Mutating a nanobody against ribosomal protein bS20

The target is small ribosomal subunit protein bS20 from Aliarcobacter butzleri: MANHKSCEKRARQTVVKTERNRFYKTRIKNVTKSVLSAVELADKEKAVEAMKAANQYFHHCVSKGILKKGTASRKVSRLQLKVNAI

The starting binder is a nanobody (VHH), numbered sequentially rather than by an antibody scheme: QVQLQESGGGLVQPGGSLRLSCAASGSTSKLYGQGWYRQDPGKGRELVALIYDNDDIIYAGSVKGRFTISRDNAKNTVYLEMSSLKPEDTAVYYCNAKEPISPIDFEDFWGQGTQVTVSS

Modelled complex:
Amino acid sequence: MANHKSCEKRARQTVVKTERNRFYKTRIKNVTKSVLSAVELADKEKAVEAMKAANQYFHHCVSKGILKKGTASRKVSRLQLKVNAI
Amino acid sequence: QVQLQESGGGLVQPGGSLRLSCAASGSTSKLYGQGWYRQDPGKGRELVALIYDNDDIIYAGSVKGRFTISRDNAKNTVYLEMSSLKPEDTAVYYCNAKEPISPIDFEDFWGQGTQVTVSS
Repeated sequence: MANHKSCEKRARQTVVKTERNRFYKTRIKNVTKSVLSAVELADKEKAVEAMKAANQYFHHCVSKGILKKGTASRKVSRLQLKVNAI
Repeated sequence: QVQLQESGGGLVQPGGSLRLSCAASGSTSKLYGQGWYRQDPGKGRELVALIYDNDDIIYAGSVKGRFTISRDNAKNTVYLEMSSLKPEDTAVYYCNAKEPISPIDFEDFWGQGTQVTVSS
């Protein structure tokens, strides 16, 4: 299975992947929070603009392989429902 | 599960001040946000102020500059300092806590409500 070199390589790759995933997860959370806070304020105009930015960023994450297309579509749909209910 | 206990409501004259407190107990370590909503009879609850897990704060436009939300994590307590109160601030004020169910959905928990009355 793994020898010493293989274990060290796998450990380094895990650290890099963890930091990259944290970077994207943080930004996904931030764009999501922007939509949700506008919804809480009942500010339709801000919510529509925030939703546009979130949709663009989720698409970016799909192109980078961070999100699967199906996952991104569900996030967009659920956030859009909240925006529509304002 | 989060449990919320409000206090500090009352009757005050226009221009007056009140401080609302909300003590939280139970599972408070994972809250997405905490804050205050208010409700007139026959209407839905409207946001007054929220403080998020990253300490970002939002205020409803009608209270910005007059109300201040703060949090004391050591006491698990959220405060609303209300000043320059107007008759239109009269409402039942509810403490709110938002617990994540999933990465994009949250469950709202509510206190019992405390009446604030600003009489002219």

The site is helical and rich in positive charge. The target presents K29, K33, K75, R78 and K82, alongside the acidic E40, the small polar T32 and S37, and the hydrophobic L36, L41 and L79. Every structure and outcome here comes from computation, with nothing measured in an assay.

Each variant is compared with the baseline, the best design so far. All mutations are in the binder.

What happens with D53->H and I58->N, both in CDR2?

Prediction: The variant underperforms badly in silico. Baseline D53 forms a salt bridge with target K33, and I58 rests against target S37 and L41; the variant has no reliable placement. Losing either the charge or the hydrophobic surface could be responsible.

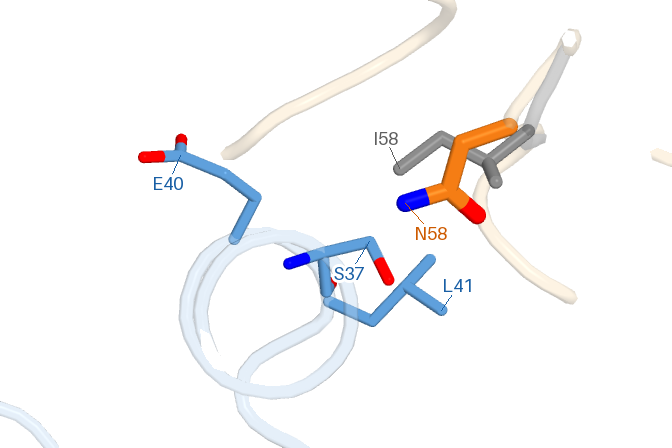
I58->N overlaid on the earlier pose near target S37, E40 and L41, with the old side chain gray, the new one orange and target residues blue. Throughout, dashed lines are the polar contacts of just the one model drawn; some don't hold up in repeat predictions, and the text doesn't count them.

How do Y52->L in CDR2 and I104->Y in CDR3 fare together?

Prediction: The pair is computed to be strongly unfavorable. Y52 lies against target K33 and S37, and I104 against target R78. With one ring removed and another added, the model cannot settle on a complex, and neither mutation can be singled out.

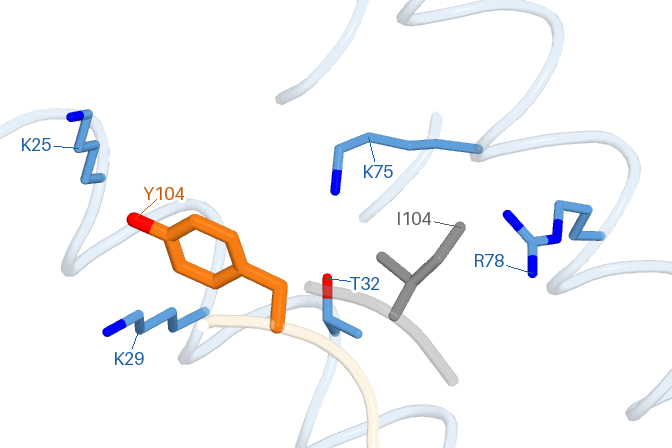
I104->Y overlaid on the earlier pose near target K25, K29, T32, K75 and R78.

What about N54->Y in CDR2 with K98->R in CDR3?

Prediction: This variant falls far below the baseline in silico. N54 hydrogen-bonds to target K33, and K98 pairs with target E40; the new contacts are uncertain. Arginine keeps the charge, but both replacements are larger and either might fit poorly.

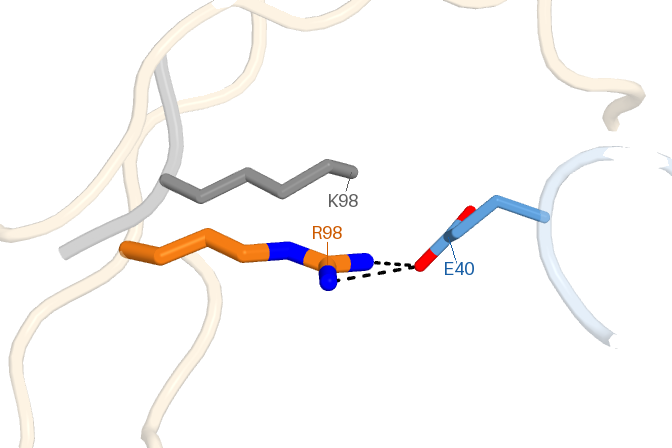
K98->R with target E40.

What does I104->Y do alone?

Prediction: It is computed to be highly unfavorable, so it needs no help from Y52->L to unsettle the complex. The space beside target R78 may suit a compact aliphatic side chain better than a long aromatic one.

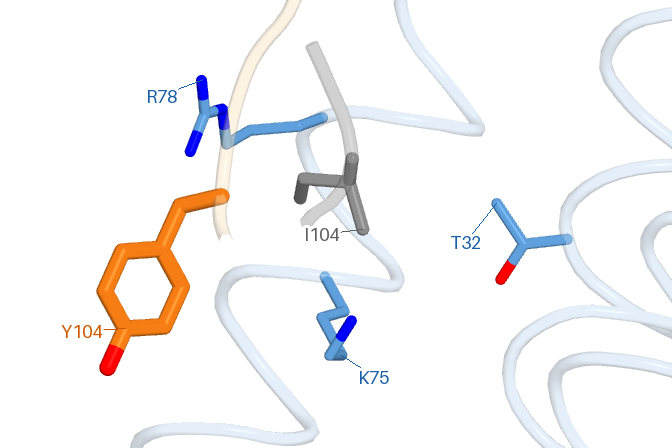
I104->Y overlaid on the earlier pose near target T32, K75 and R78.

What follows from Y32->K in CDR1?

Prediction: The variant underperforms by a wide margin in silico. Tyrosine leans on target K33, whereas lysine yields no dependable structure. Losing the ring may matter, as may setting two positive charges side by side.

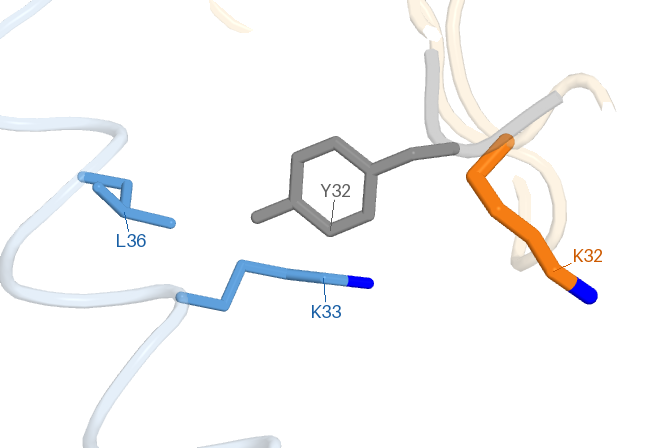
Y32->K overlaid on the earlier pose near target K33 and L36.

How does S102->F in CDR3 compare?

Prediction: Computation finds it strongly unfavorable. Serine only grazes target R78, yet phenylalanine leaves the docking unresolved. So light a contact explains little, though a bulky ring might crowd the interface or reshape the loop.

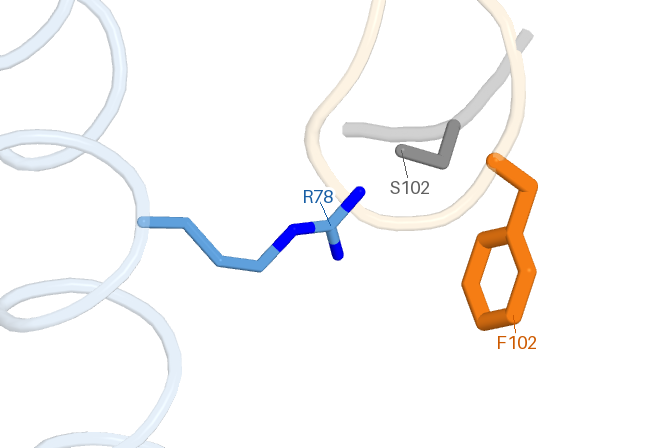
S102->F overlaid on the earlier pose near target R78.

What is the effect of I58->L in CDR2?

Prediction: It outperforms in silico and becomes the baseline. Leucine meets target S37 and L41, just as isoleucine does, while the salt bridge to target K33 passes from binder D53 to D56. Moving the branch one carbon outward may let the loop sit better while keeping hydrophobic cover over L41.

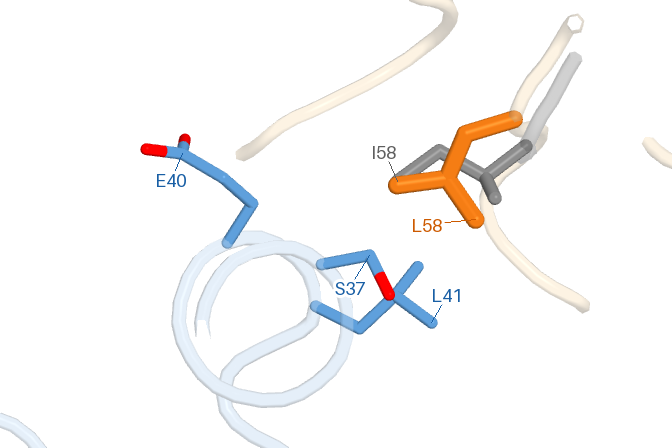
I58->L with target S37, E40 and L41.

With L58 in place, how does F106->I in CDR3 fare?

Prediction: The mutation is computed to be very unfavorable. F106 lies against target L36, but I106 gives no trustworthy arrangement. Hydrophobicity alone seems insufficient; the ring's reach or flat face may be needed.

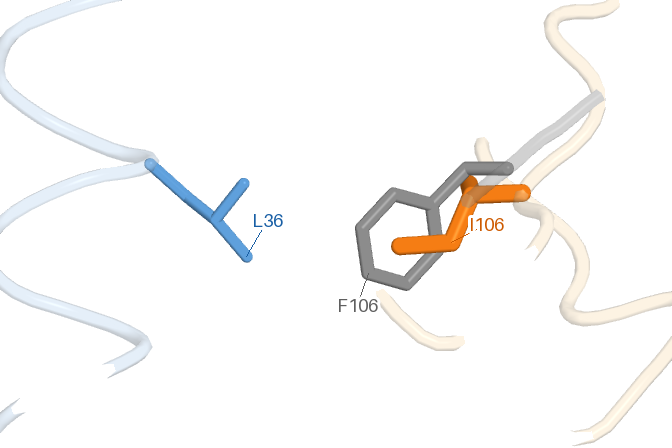
F106->I overlaid on the earlier pose near target L36.

What happens with P103->K in CDR3?

Prediction: The result is essentially neutral in silico, and the baseline stays. Proline brushes target K75, while lysine brushes both K75 and L36. The position apparently tolerates a flexible side chain, but lysine adds no firm interaction.

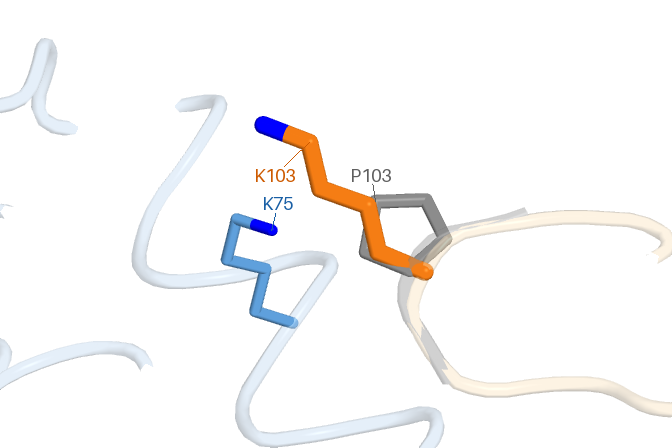
P103->K with target K75.

What about Y32->L in CDR1?

Prediction: It underperforms severely in silico. In this baseline, Y32 has only slight contact with target K33 and L36, yet leucine leaves the complex ill-defined. Since leucine is uncharged, repulsion cannot explain both replacements here; the tyrosine may support the binder's own loops.

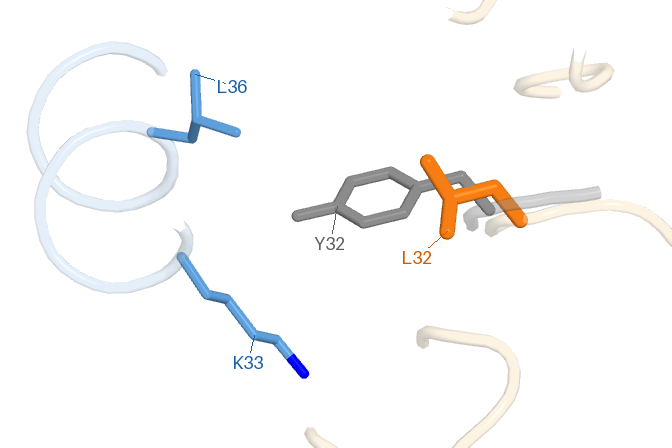
Y32->L overlaid on the earlier pose near target K33 and L36.

How does K98->G in CDR3 turn out?

Prediction: This change is computed to be strongly unfavorable. Glycine cannot make lysine's salt bridge to target E40, and no clear docking emerges. The missing charge pair is a likely cause, perhaps alongside a looser backbone.

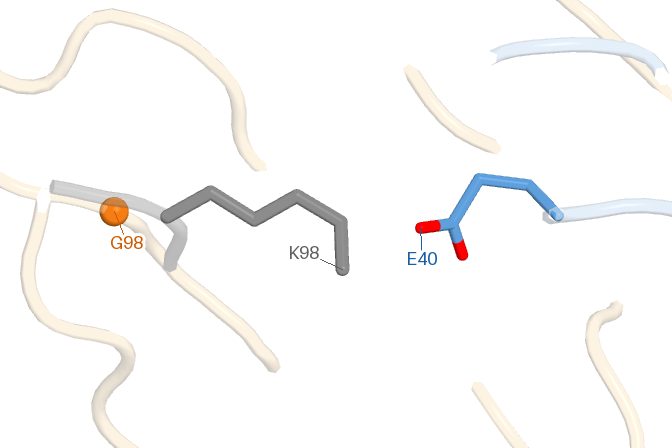
K98->G overlaid on the earlier pose near target E40.

What does Y32->K do in the L58 background?

Prediction: Again it underperforms heavily in silico. Tyrosine's glancing contacts with target K33 and L36 give way to an uncertain complex. In both backgrounds, Y32 seems to matter more than its modest contact suggests.

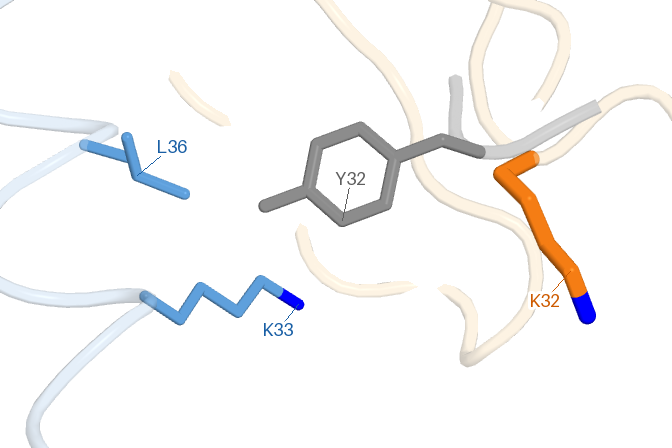
Y32->K overlaid on the earlier pose near target K33 and L36.

What is the effect of D105->I in CDR3?

Prediction: It is computed to be far less favorable than the baseline. Aspartate forms a salt bridge with target K82, while the isoleucine variant finds no reliable position. A nonpolar group probably leaves this basic patch without the countercharge it needs.

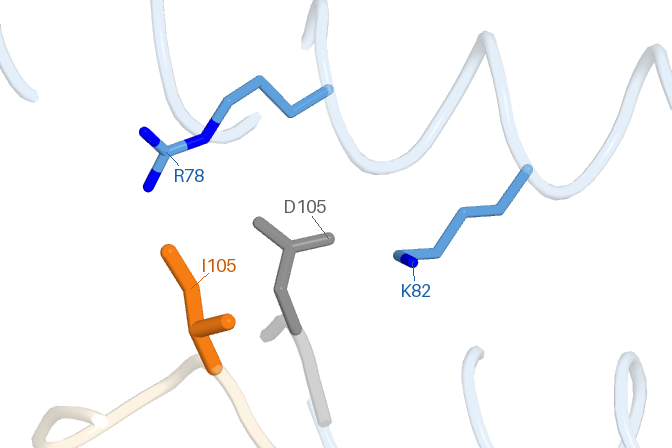
D105->I overlaid on the earlier pose near target R78 and K82.

How does K98->H in CDR3 compare?

Prediction: The variant underperforms sharply in silico. Histidine is shorter than lysine and mostly neutral, so it is unlikely to reproduce the salt bridge to target E40. Its placement is unresolved, as with glycine, suggesting that polarity cannot replace lysine's reach and charge.

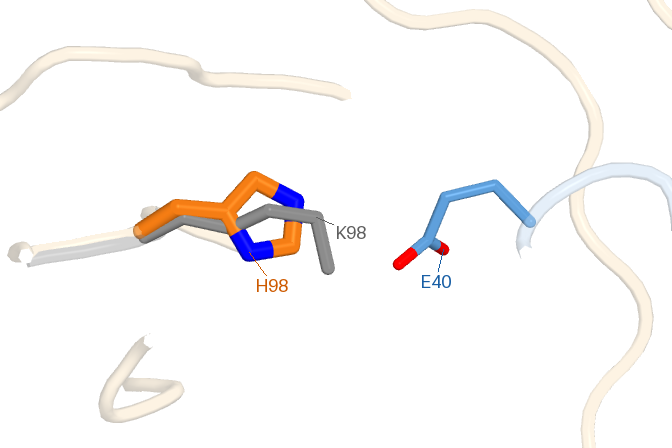
K98->H overlaid on the earlier pose near target E40.

What follows from N54->D and L58->T, both in CDR2?

Prediction: Together they are computed to be highly unfavorable. N54 hydrogen-bonds to target K33, and L58 covers target S37 and L41; the variant's contacts cannot be read with confidence. Aspartate could complement K33, while threonine offers less hydrophobic surface, but this pairing cannot separate their effects.

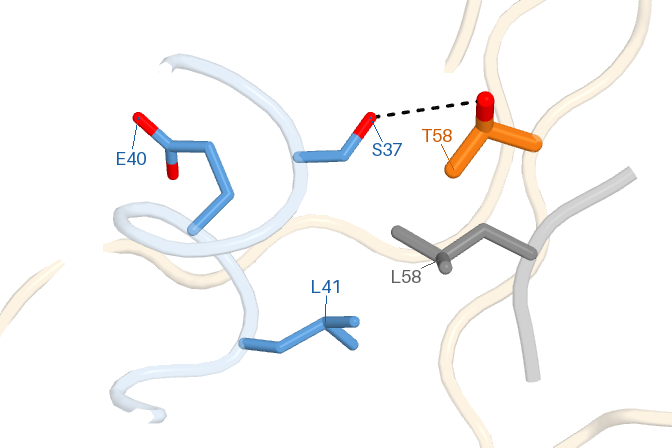
L58->T with target S37, E40 and L41.

What about Y52->E in CDR2 with F106->L in CDR3?

Prediction: The combination trails far behind in silico. Y52 rests on target K33 and F106 on target L36, and without these rings no convincing complex forms in the model. Glutamate's charge does not rescue the pair. The result fits the earlier F106->I, though Y52->E may also contribute.

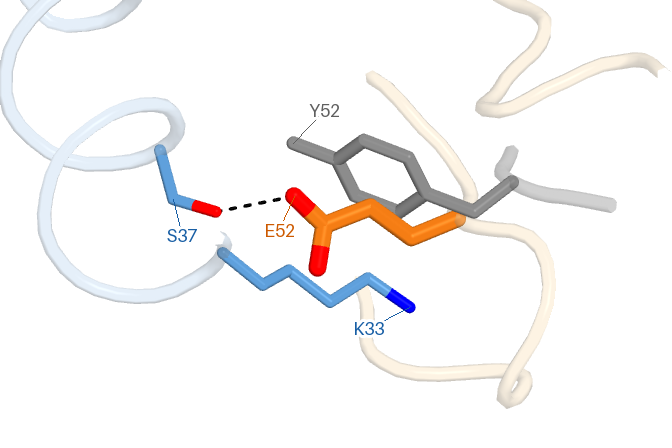
Y52->E with target K33 and S37.

How does P103->Q in CDR3 fare?

Prediction: Glutamine is computed to be favorable, and this variant becomes the baseline. Proline's faint contact with target K75 becomes a hydrogen bond, and binder I104 now nestles against K75 too. An amide can accept a hydrogen bond from K75, which the proline and lysine side chains cannot, plausibly explaining the difference.

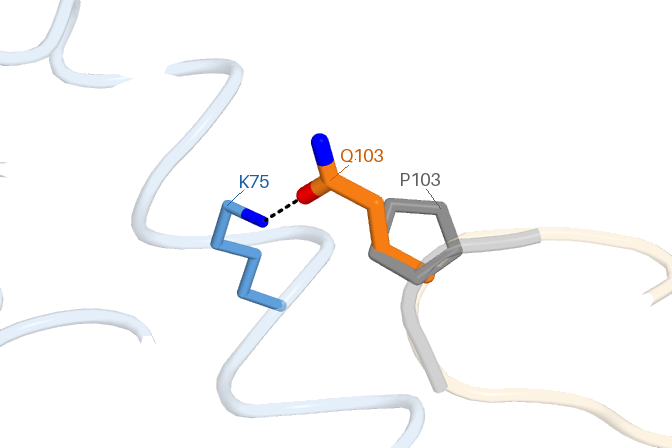
P103->Q with target K75.

What happens with N54->D in CDR2 and E99->R in CDR3?

Prediction: The pair outperforms in silico and is carried forward. N54, by now scarcely in contact with target K33, becomes an aspartate that forms a salt bridge with it, while binder L50 loses its contact with target E40. Position 99 has no steady target contact before or after.

The new salt bridge is a plausible cause, but neither mutation is tested alone. Because N54->D is accommodated here, L58->T becomes the likelier culprit in their earlier pairing, although the backgrounds differ.

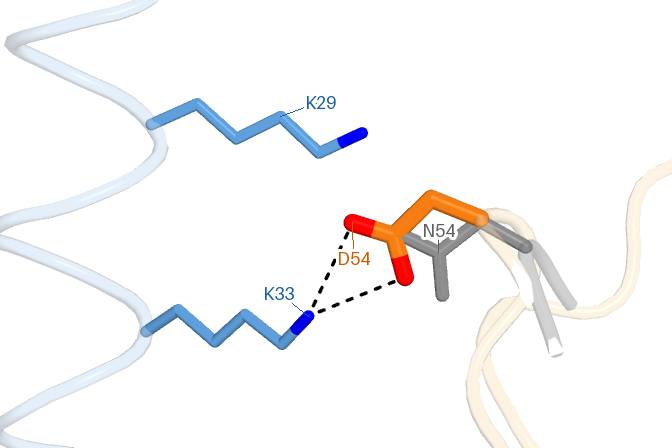
N54->D with target K29 and K33.

The best design overall carries I58->L, P103->Q, N54->D and E99->R. It far outperforms the start in silico, though its predicted interface is only moderately confident.

Its sequence is: QVQLQESGGGLVQPGGSLRLSCAASGSTSKLYGQGWYRQDPGKGRELVALIYDDDDILYAGSVKGRFTISRDNAKNTVYLEMSSLKPEDTAVYYCNAKRPISQIDFEDFWGQGTQVTVSS

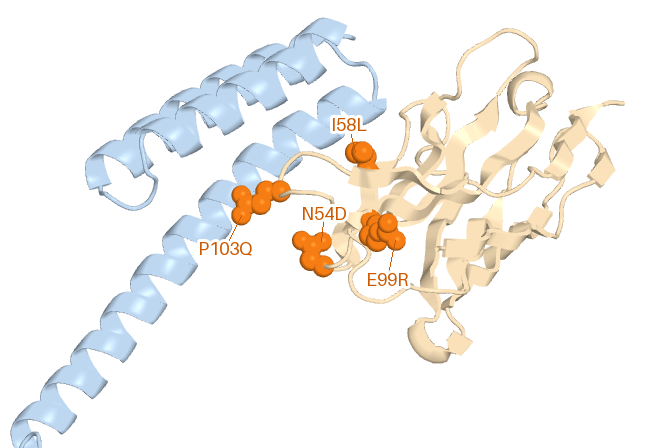
The final complex, with the target pale blue, the binder pale orange and side chains that differ from the start as orange spheres.

For this target, the predictions favor acidic side chains facing its basic ones. Binder D53 pairs with target K29, D54 and D56 with K33, and D105 with R78 and K82. A neutral hydrogen-bond acceptor, binder Q103, suits target K75. The target's E40 calls for the opposite charge, supplied by binder K98, with a hydrogen bond from framework Y37.

Around these polar contacts, the models favor particular hydrophobic shapes. Binder L58 covers target S37 and L41, and framework L47 meets E40 and L41. Binder I104 fits against target K75, R78, L79 and K82, while the rings of F106 and Y52 lie on L36 and K33, respectively. Y52 is only ever replaced alongside another mutation, so its own importance is less certain.

The predictions argue against replacing binder Y32, removing the charge at 98 or 105, trading the ring at 106 for an aliphatic group, or putting a bulky aromatic at 102 or 104. Small polar residues at 58 and arginine at 98 also look risky, though that evidence comes only from paired mutations.